# Designing a minibinder against the iron donor protein CyaY

The target is CyaY from Myxococcota, an iron donor protein of the frataxin family. The binding site lies on its beta strands and adjoining loops, and the starting design is a helical minibinder of 86 residues. All structures and outcomes here are computed predictions, with no laboratory measurement behind them.

Target sequence, possibly one domain of the protein: MDETRFDQLGRAELRAIEDAFEDVDPDDVEVSSSDGVLTLELRDGVKVVINTHRAARQIWMAAVASAWKFDYDDATGRWRTAAGDDLRDTIRRLVAERVGVEVPL

Starting binder sequence: SMYKKAVREFIKELIEILKEFLKKYDDQDIKNALIFVKIALDNLDKVTKKQLVKFVKNLMELAKDLPEEASKRVVKIAEKIKEKLQ

Backbone model:
Amino acid sequence: MDETRFDQLGRAELRAIEDAFEDVDPDDVEVSSSDGVLTLELRDGVKVVINTHRAARQIWMAAVASAWKFDYDDATGRWRTAAGDDLRDTIRRLVAERVGVEVPL
Amino acid sequence: SMYKKAVREFIKELIEILKEFLKKYDDQDIKNALIFVKIALDNLDKVTKKQLVKFVKNLMELAKDLPEEASKRVVKIAEKIKEKLQ
Repeated sequence: MDETRFDQLGRAELRAIEDAFEDVDPDDVEVSSSDGVLTLELRDGVKVVINTHRAARQIWMAAVASAWKFDYDDATGRWRTAAGDDLRDTIRRLVAERVGVEVPL
Repeated sequence: SMYKKAVREFIKELIEILKEFLKKYDDQDIKNALIFVKIALDNLDKVTKKQLVKFVKNLMELAKDLPEEASKRVVKIAEKIKEKLQ
């Protein structure tokens, strides 16, 4: 994947994730974005950080004691780890588990 | 807990090491490692011992992506954290 295409797909994905929280109470999840880094601050004080890694062509995420590396799957348009974890599904489950809110991801 | 006090100081040391290397290398893997250890510091009072063992495992895996000199120093501190969790 060339750099321009990666930048377009990566930015679109982070934008879509951010937009999915637009109707979520900020007391439940506070969303911020700066310098290509998306941060979700959950009600319990946990932060989920998502950004891009241009050289690796990956979206990177960290939360609590874990980090994930997501590759773009051209066949499905989804971002997935080598183990098959889906980026949006992982965020949705983390938020549901810790906050009790279902987000349209 | 007493082991969390020692772990906190080691994580702070990791942060300073990574900041130092970031001055030398404009490297996304160093930036991501710094974010990872800062998240662990922020959540340290909320994590279990088992989660800290997982943190150390993930930290050593992330270290493989760092420039060699940074990787060696990070692994050294990660081993010290591992010792405190035993």

The target offers a nonpolar patch around V49, W60 and A62, bordered by polar N51, H53, S66 and K69 and by a loop carrying V64 and A65. In the starting model, the binder's helix 2 lies across the patch, while helix 3 makes polar contacts alongside.

## Q28L, A40Y and K46S

All three replacements fall in helix 2. Binder Q28 rests against target H53, A40 grazes target V64, and K46 hydrogen bonds to the backbone of target D44.

The mutant scores far below the starting design and is dropped. It has no reliable predicted placement, so its contacts cannot be read. Tyrosine may be too large for the space alanine occupies, but the other replacements could also be responsible.

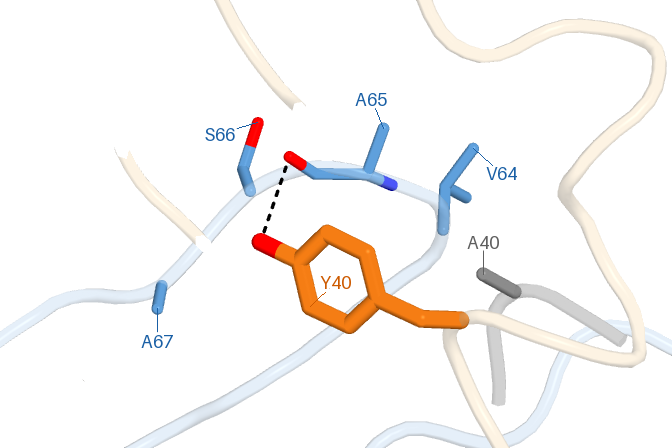
Binder A40Y beside target V64, A65, S66 and A67, with the old side chain in gray, the new one in orange and target residues in blue. Dashes in these pictures mark polar contacts in a single prediction; a bond that most other predictions lack is treated as absent in the text.

## I35T, A70L and K84E

Binder I35, in helix 2, lies against target V49 and W60. A70 and K84 are in helix 4 and have no lasting contact with the target.

The ranking is essentially unchanged, and the starting design stays. T35 meets the same target residues, while L70 and E84 remain off the interface. Threonine is branched like isoleucine, which may let it preserve the packing.

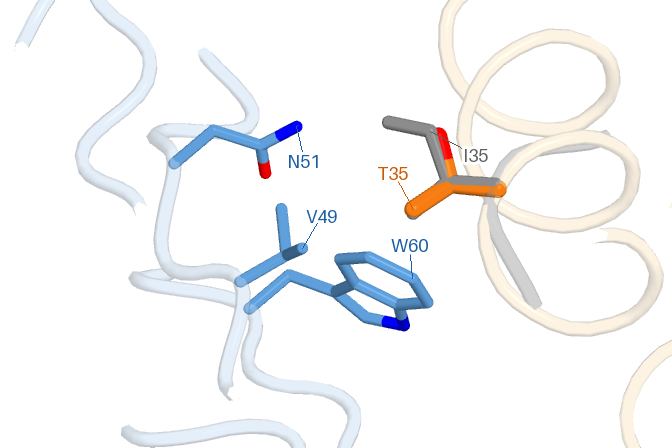
Binder I35T with target V49, N51 and W60.

## N32F, V47F and N58T

In helix 2, binder N32 hydrogen bonds to target N51 and leans on target W60. The binder's loop residue V47 skims target V64, and N58 in helix 3 hydrogen bonds to the backbone of target A65.

The predicted effect is strongly negative, so none is kept. F32 contacts target W60, M61, A62 and A67, F47 reaches target V64 and A65, and T58 sits against target A67. The old hydrogen bonds disappear, and binder I35 and F36 lose their contact with W60. The added bulk may be displacing packing that already suited the site.

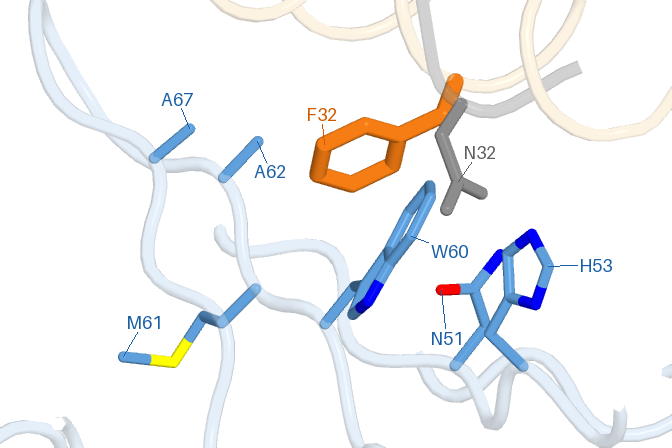
Binder N32F with target N51, H53, W60, M61, A62 and A67.

## I39Y

Binder I39, in helix 2, nestles among target V49, A62, A63 and V64.

With tyrosine here, the design ranks much lower, and isoleucine stays. Y39 retains target A63 and V64 but trades V49 and A62 for V46 and K47, hydrogen bonding to the K47 backbone. The ring is probably too long for this nonpolar spot, and the new bond does not appear to compensate.

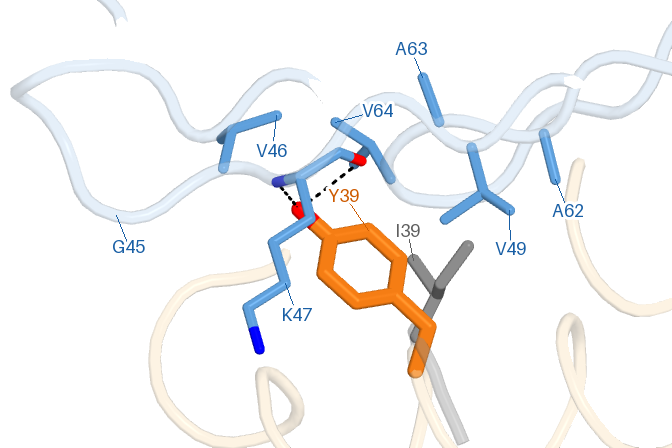
Binder I39Y with target V46, K47, V49, A62, A63 and V64.

## I35T

This mutant carries I35T alone, at the helix 2 position that touches target V49 and W60.

It scores about level with the starting design and is not adopted. T35 keeps both partners, suggesting that a smaller, more polar side chain is enough here.

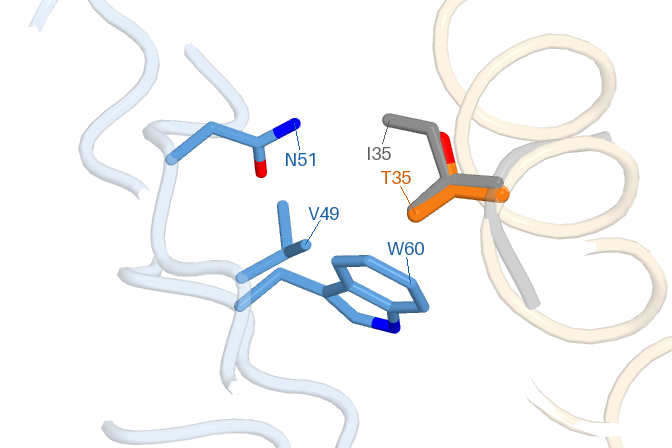
Binder I35T near target V49, N51 and W60.

## I39L

Leucine replaces binder I39, the helix 2 residue in contact with target V49, A62, A63 and V64.

The replacement is predicted to boost binding, and this mutant becomes the best design so far. L39 lies against target K47, V49 and A62. Leucine has the same size and nonpolar character as isoleucine but branches farther from the backbone, which may fit the strand surface better. Unlike tyrosine, it holds on to V49 and A62.

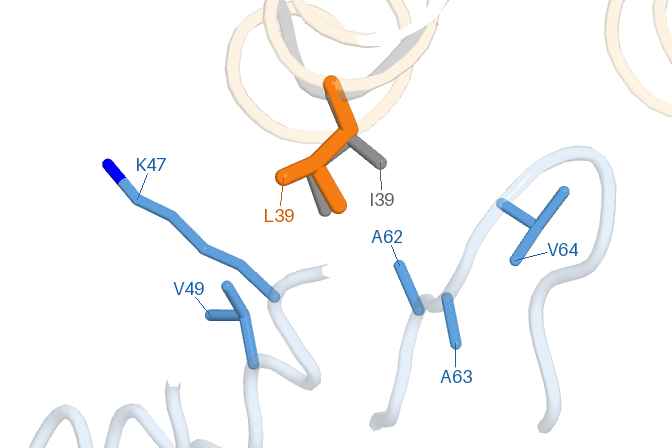
Binder I39L among target K47, V49, A62, A63 and V64.

## D29Y

Binder D29, in helix 2, both touches target H53 and hydrogen bonds to it.

Tyrosine is computed to be unfavorable relative to the I39L design, so aspartate remains. Y29 still rests on the histidine, but without the hydrogen bond. A carboxylate can accept a bond from the histidine ring, and aromatic contact seems a poorer substitute.

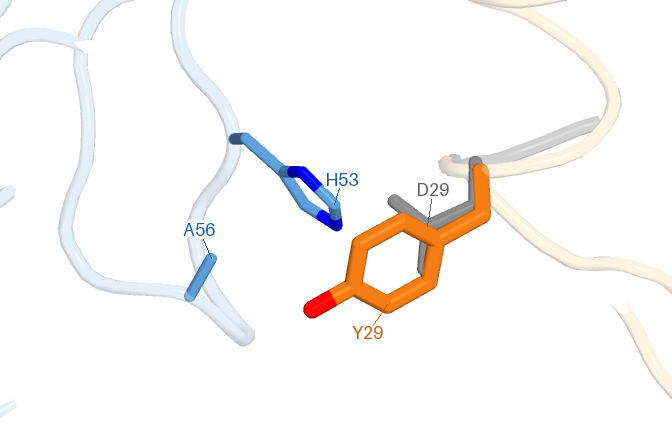
Binder D29Y with target H53 and A56.

## N32T, F36G and L62G

In helix 2, binder N32 bonds to target N51 and touches W60, while F36 covers target W60, A65, S66 and A67. Binder L62, in helix 3, only brushes W60.

This combination ranks far lower than the best design so far and is discarded. The prediction settles on no dependable binding arrangement. Glycine removes side-chain packing and tends to destabilize helices, so both interface and fold may suffer, though the three effects cannot be separated.

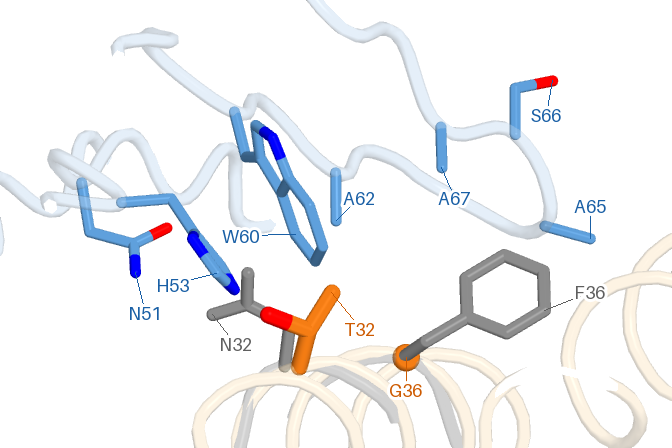
Binder F36G and N32T with target N51, W60, A65, S66 and A67.

## F36M, L39I and N58Q

Binder F36 spans target W60 and A65 through A67, and N58 bonds to the backbone of target A65. Binder L39, which touches target K47, V49 and A62, reverts to isoleucine.

Together these are predicted to diminish binding sharply, and the I39L design stands. M36 touches only target W60, I39 resumes its original contacts, and Q58 bonds to the backbone of target A67. Elsewhere, binder V47 gains contact with target A65, and binder K54 loses its bond to target S66. Undoing I39L probably explains part of the drop, and reduced packing at position 36 may add to it.

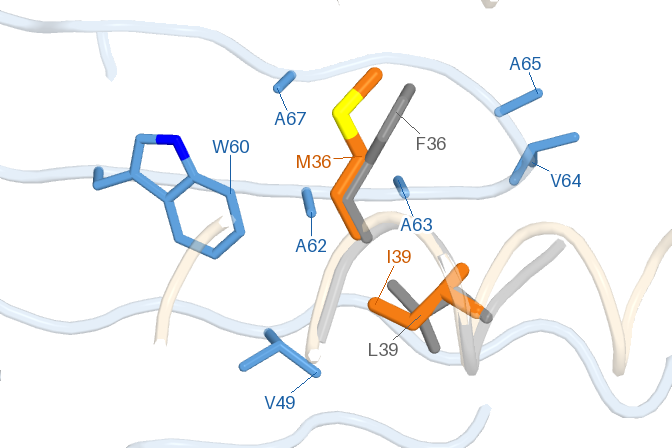
Binder L39I and F36M with target V49, W60, A62, V64, A65 and A67.

## I35Y, F36W and Q51A

Binder I35 and F36, neighbors in helix 2, share target W60. I35 also meets target V49, and F36 meets target A65 through A67. Binder Q51, in helix 3, has only glancing contact with target V64 and A65.

The mutant scores far below the best design so far and is set aside. Y35 leaves W60 to lie against target V37 and V49, W36 adds target A62 to the old contacts, and A51 just grazes target A65. Binder N43 also comes against target V64. Two enlarged side chains may crowd the region around W60, but neither is tested alone.

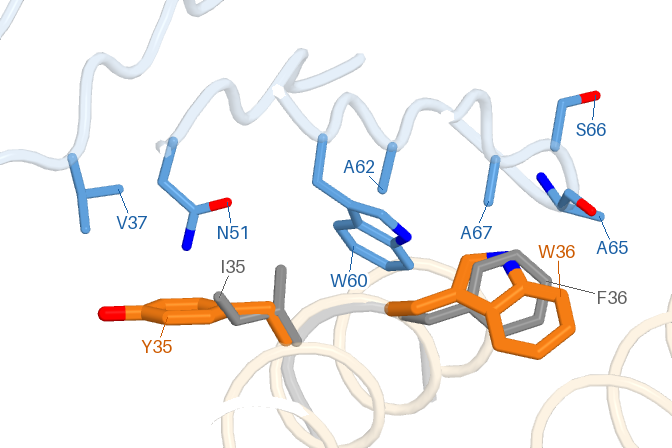
Binder F36W and I35Y with target V37, W60, A62, A65, S66 and A67.

## L62N

Binder L62 sits in helix 3, at the fringe of target W60.

The predicted effect of asparagine is negative, and leucine is retained. N62 makes only faint contact with target A67 and K69. Such marginal contacts do not explain the result, though leucine may help support the binder's own helices.

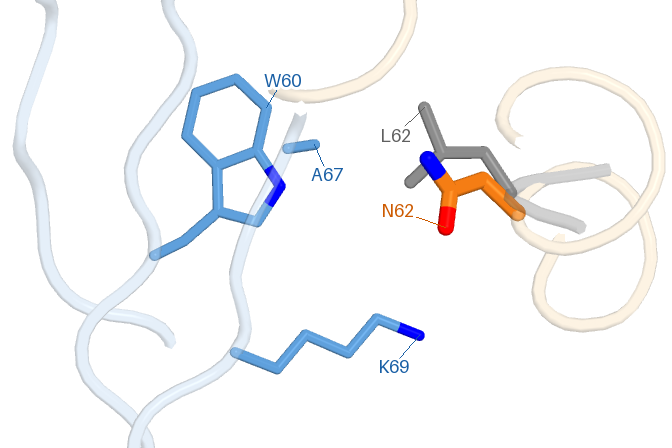
Binder L62N near target W60, A67 and K69.

## K54Y

From helix 3, binder K54 hydrogen bonds to target S66.

The tyrosine mutant ranks lower and is not carried forward. Y54 hardly reaches target A65 and S66. The likely cost is that a flexible polar contact is lost with no real packing gained in return.

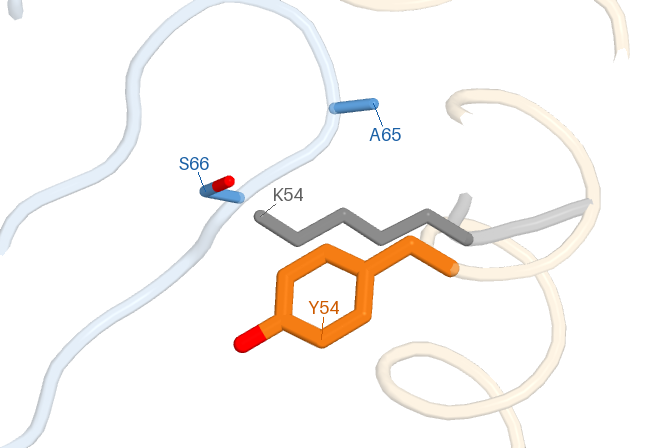
Binder K54Y with target A65 and S66.

## I35L, L39W and K54N

Binder I35 contacts target V49 and W60, L39 contacts target K47, V49 and A62, and K54 bonds to target S66.

The set is computed to be highly unfavorable, leaving the I39L design in place. L35 keeps only target W60, and N54 merely brushes target A65. W39 bonds to the backbone of target K47 and lies against K47, A63, V64 and A65. Like tyrosine earlier, it gives up target V49 and A62, which suggests that large rings fit poorly at position 39, although the other replacements may contribute.

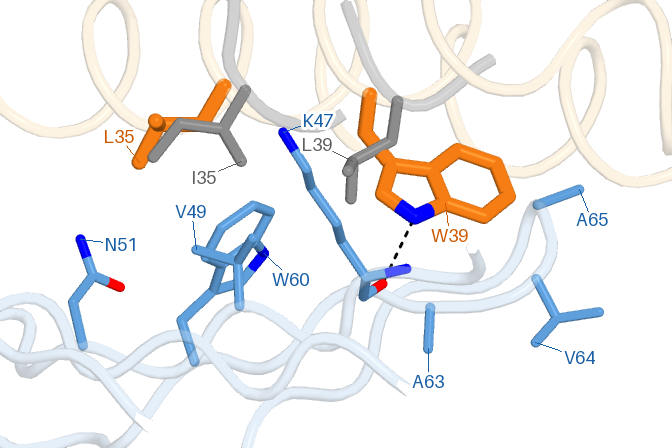
Binder L39W and I35L with target K47, V49, W60, A63, V64 and A65.

## D45E

Binder D45 belongs to helix 2 but makes no persistent contact with the target.

The predicted effect is neutral, and the replacement is not kept. E45 also stays clear of the target, so a longer side chain of the same charge presumably has little to alter.

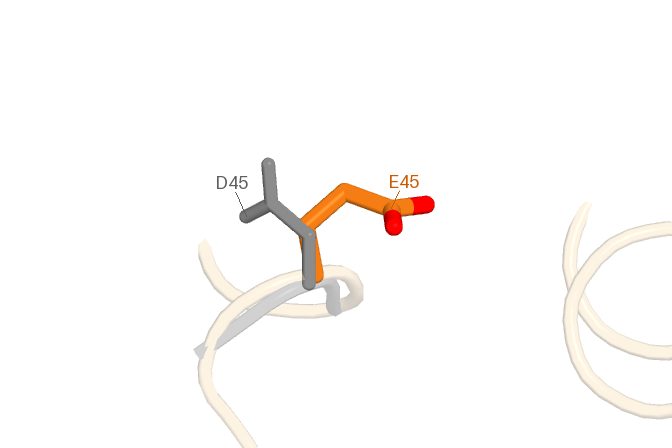
Binder D45E, with no target residue close enough to be drawn.

## D29A, R73A and E79D

Binder D29 rests against target H53 and hydrogen bonds to it. R73 and E79 lie in helix 4, outside the interface.

This mutant ranks much lower than the best design so far and is dropped. A29 scarcely touches H53, while A73 and D79 form no stable target contacts. Losing the histidine interaction is the likeliest cause, in line with D29Y, but an effect from helix 4 cannot be excluded.

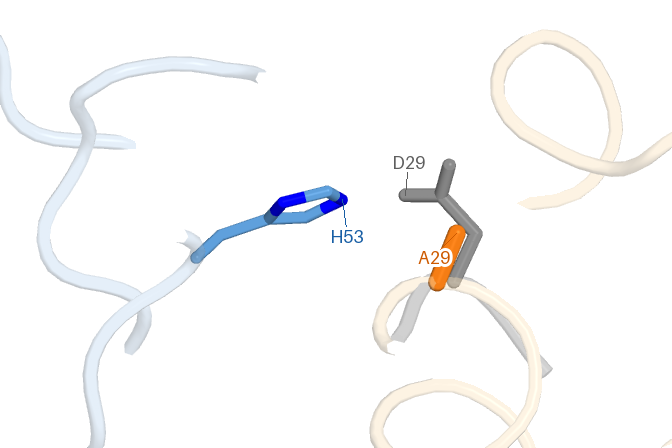
Binder D29A beside target H53.

## F36L, N58D and R73A

Binder F36 in helix 2 lies over target W60, A65, S66 and A67, and N58 in helix 3 bonds to the backbone of target A65. Binder R73 in helix 4 has no regular partner on the target.

The mutant scores above the I39L design and becomes the best design so far, with all three replacements carried forward. L36 keeps the partners of phenylalanine, D58 bonds to the backbone of target A67, and A73 stays off the interface. Binder A40 now forms a backbone-to-backbone hydrogen bond with target V64 and touches target A65. Binder N43 also bonds to the V64 backbone, while the bond from binder K54 to target S66 is lost.

The smaller leucine may let helix 2 settle closer to the target loop, and aspartate is well suited to accepting a bond from a backbone NH. No mutant isolates these replacements, so the gain belongs to the set.

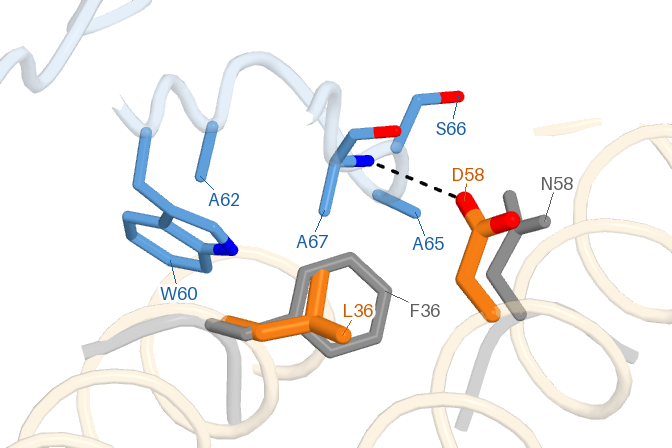
Binder F36L and N58D with target W60, A62, A65, S66 and A67.

## Q28E

Binder Q28, in helix 2, leans on target H53.

Glutamate is predicted to diminish binding, so glutamine stays. E28 still touches H53, and the contacts offer no explanation. One possibility is that another negative charge is unwelcome next to binder D29.

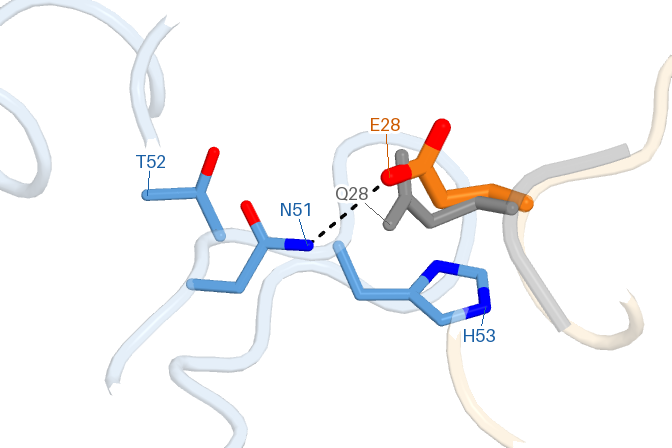
Binder Q28E with target N51, T52 and H53.

## The final design: F36L, I39L, N58D and R73A

The best design overall combines I39L with F36L, N58D and R73A. It ranks far higher than the starting design, and its interface is predicted with confidence.

Final binder sequence: SMYKKAVREFIKELIEILKEFLKKYDDQDIKNALILVKLALDNLDKVTKKQLVKFVKDLMELAKDLPEEASKAVVKIAEKIKEKLQ

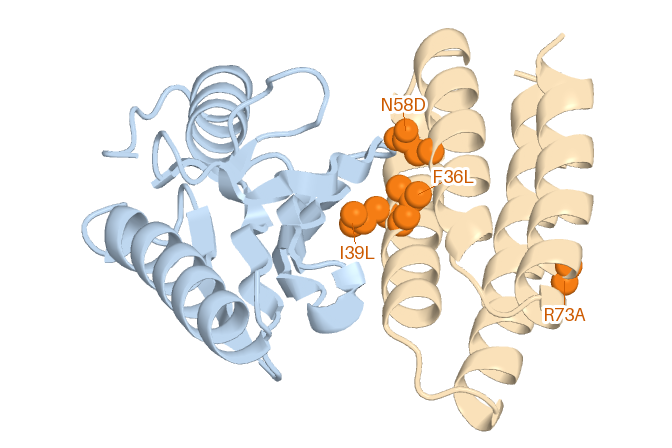
The whole final complex, with the target in pale blue, the binder in pale orange and side chains that differ from the start as orange spheres.

## What CyaY wants from a binder

The predictions favor medium-sized aliphatic side chains along the middle of helix 2. The clearest case is leucine at binder position 39, against target V49 and A62. Leucine also serves at position 36, over target W60 and A65 through A67, at least in company with binder D58 and A73. Position 35 accepts isoleucine or threonine against target V49 and W60, and a small alanine at position 40 sits close enough for its backbone to bond to target V64.

Around this core, the models favor polar partners: binder Q28 and D29 at target H53, N32 at target N51, and N43 and D58 at the backbone of target V64 and A67, respectively. The final model also has binder K46 bonding to the backbone of target D44, F55 against target A65, and D65 in a salt bridge with target K69, although none of these is tested alone.

The predictions disfavor large aromatic rings at binder position 39, loss of the hydrogen bond from position 29, glutamate at 28, tyrosine at 54 and asparagine at 62. Combinations that add bulky rings at 32, 35, 36 or 40, or put glycine into the helices, also fare poorly. In these models, reaching new target residues with a larger side chain is a poor trade when it costs the packing on target V49, W60 and A62.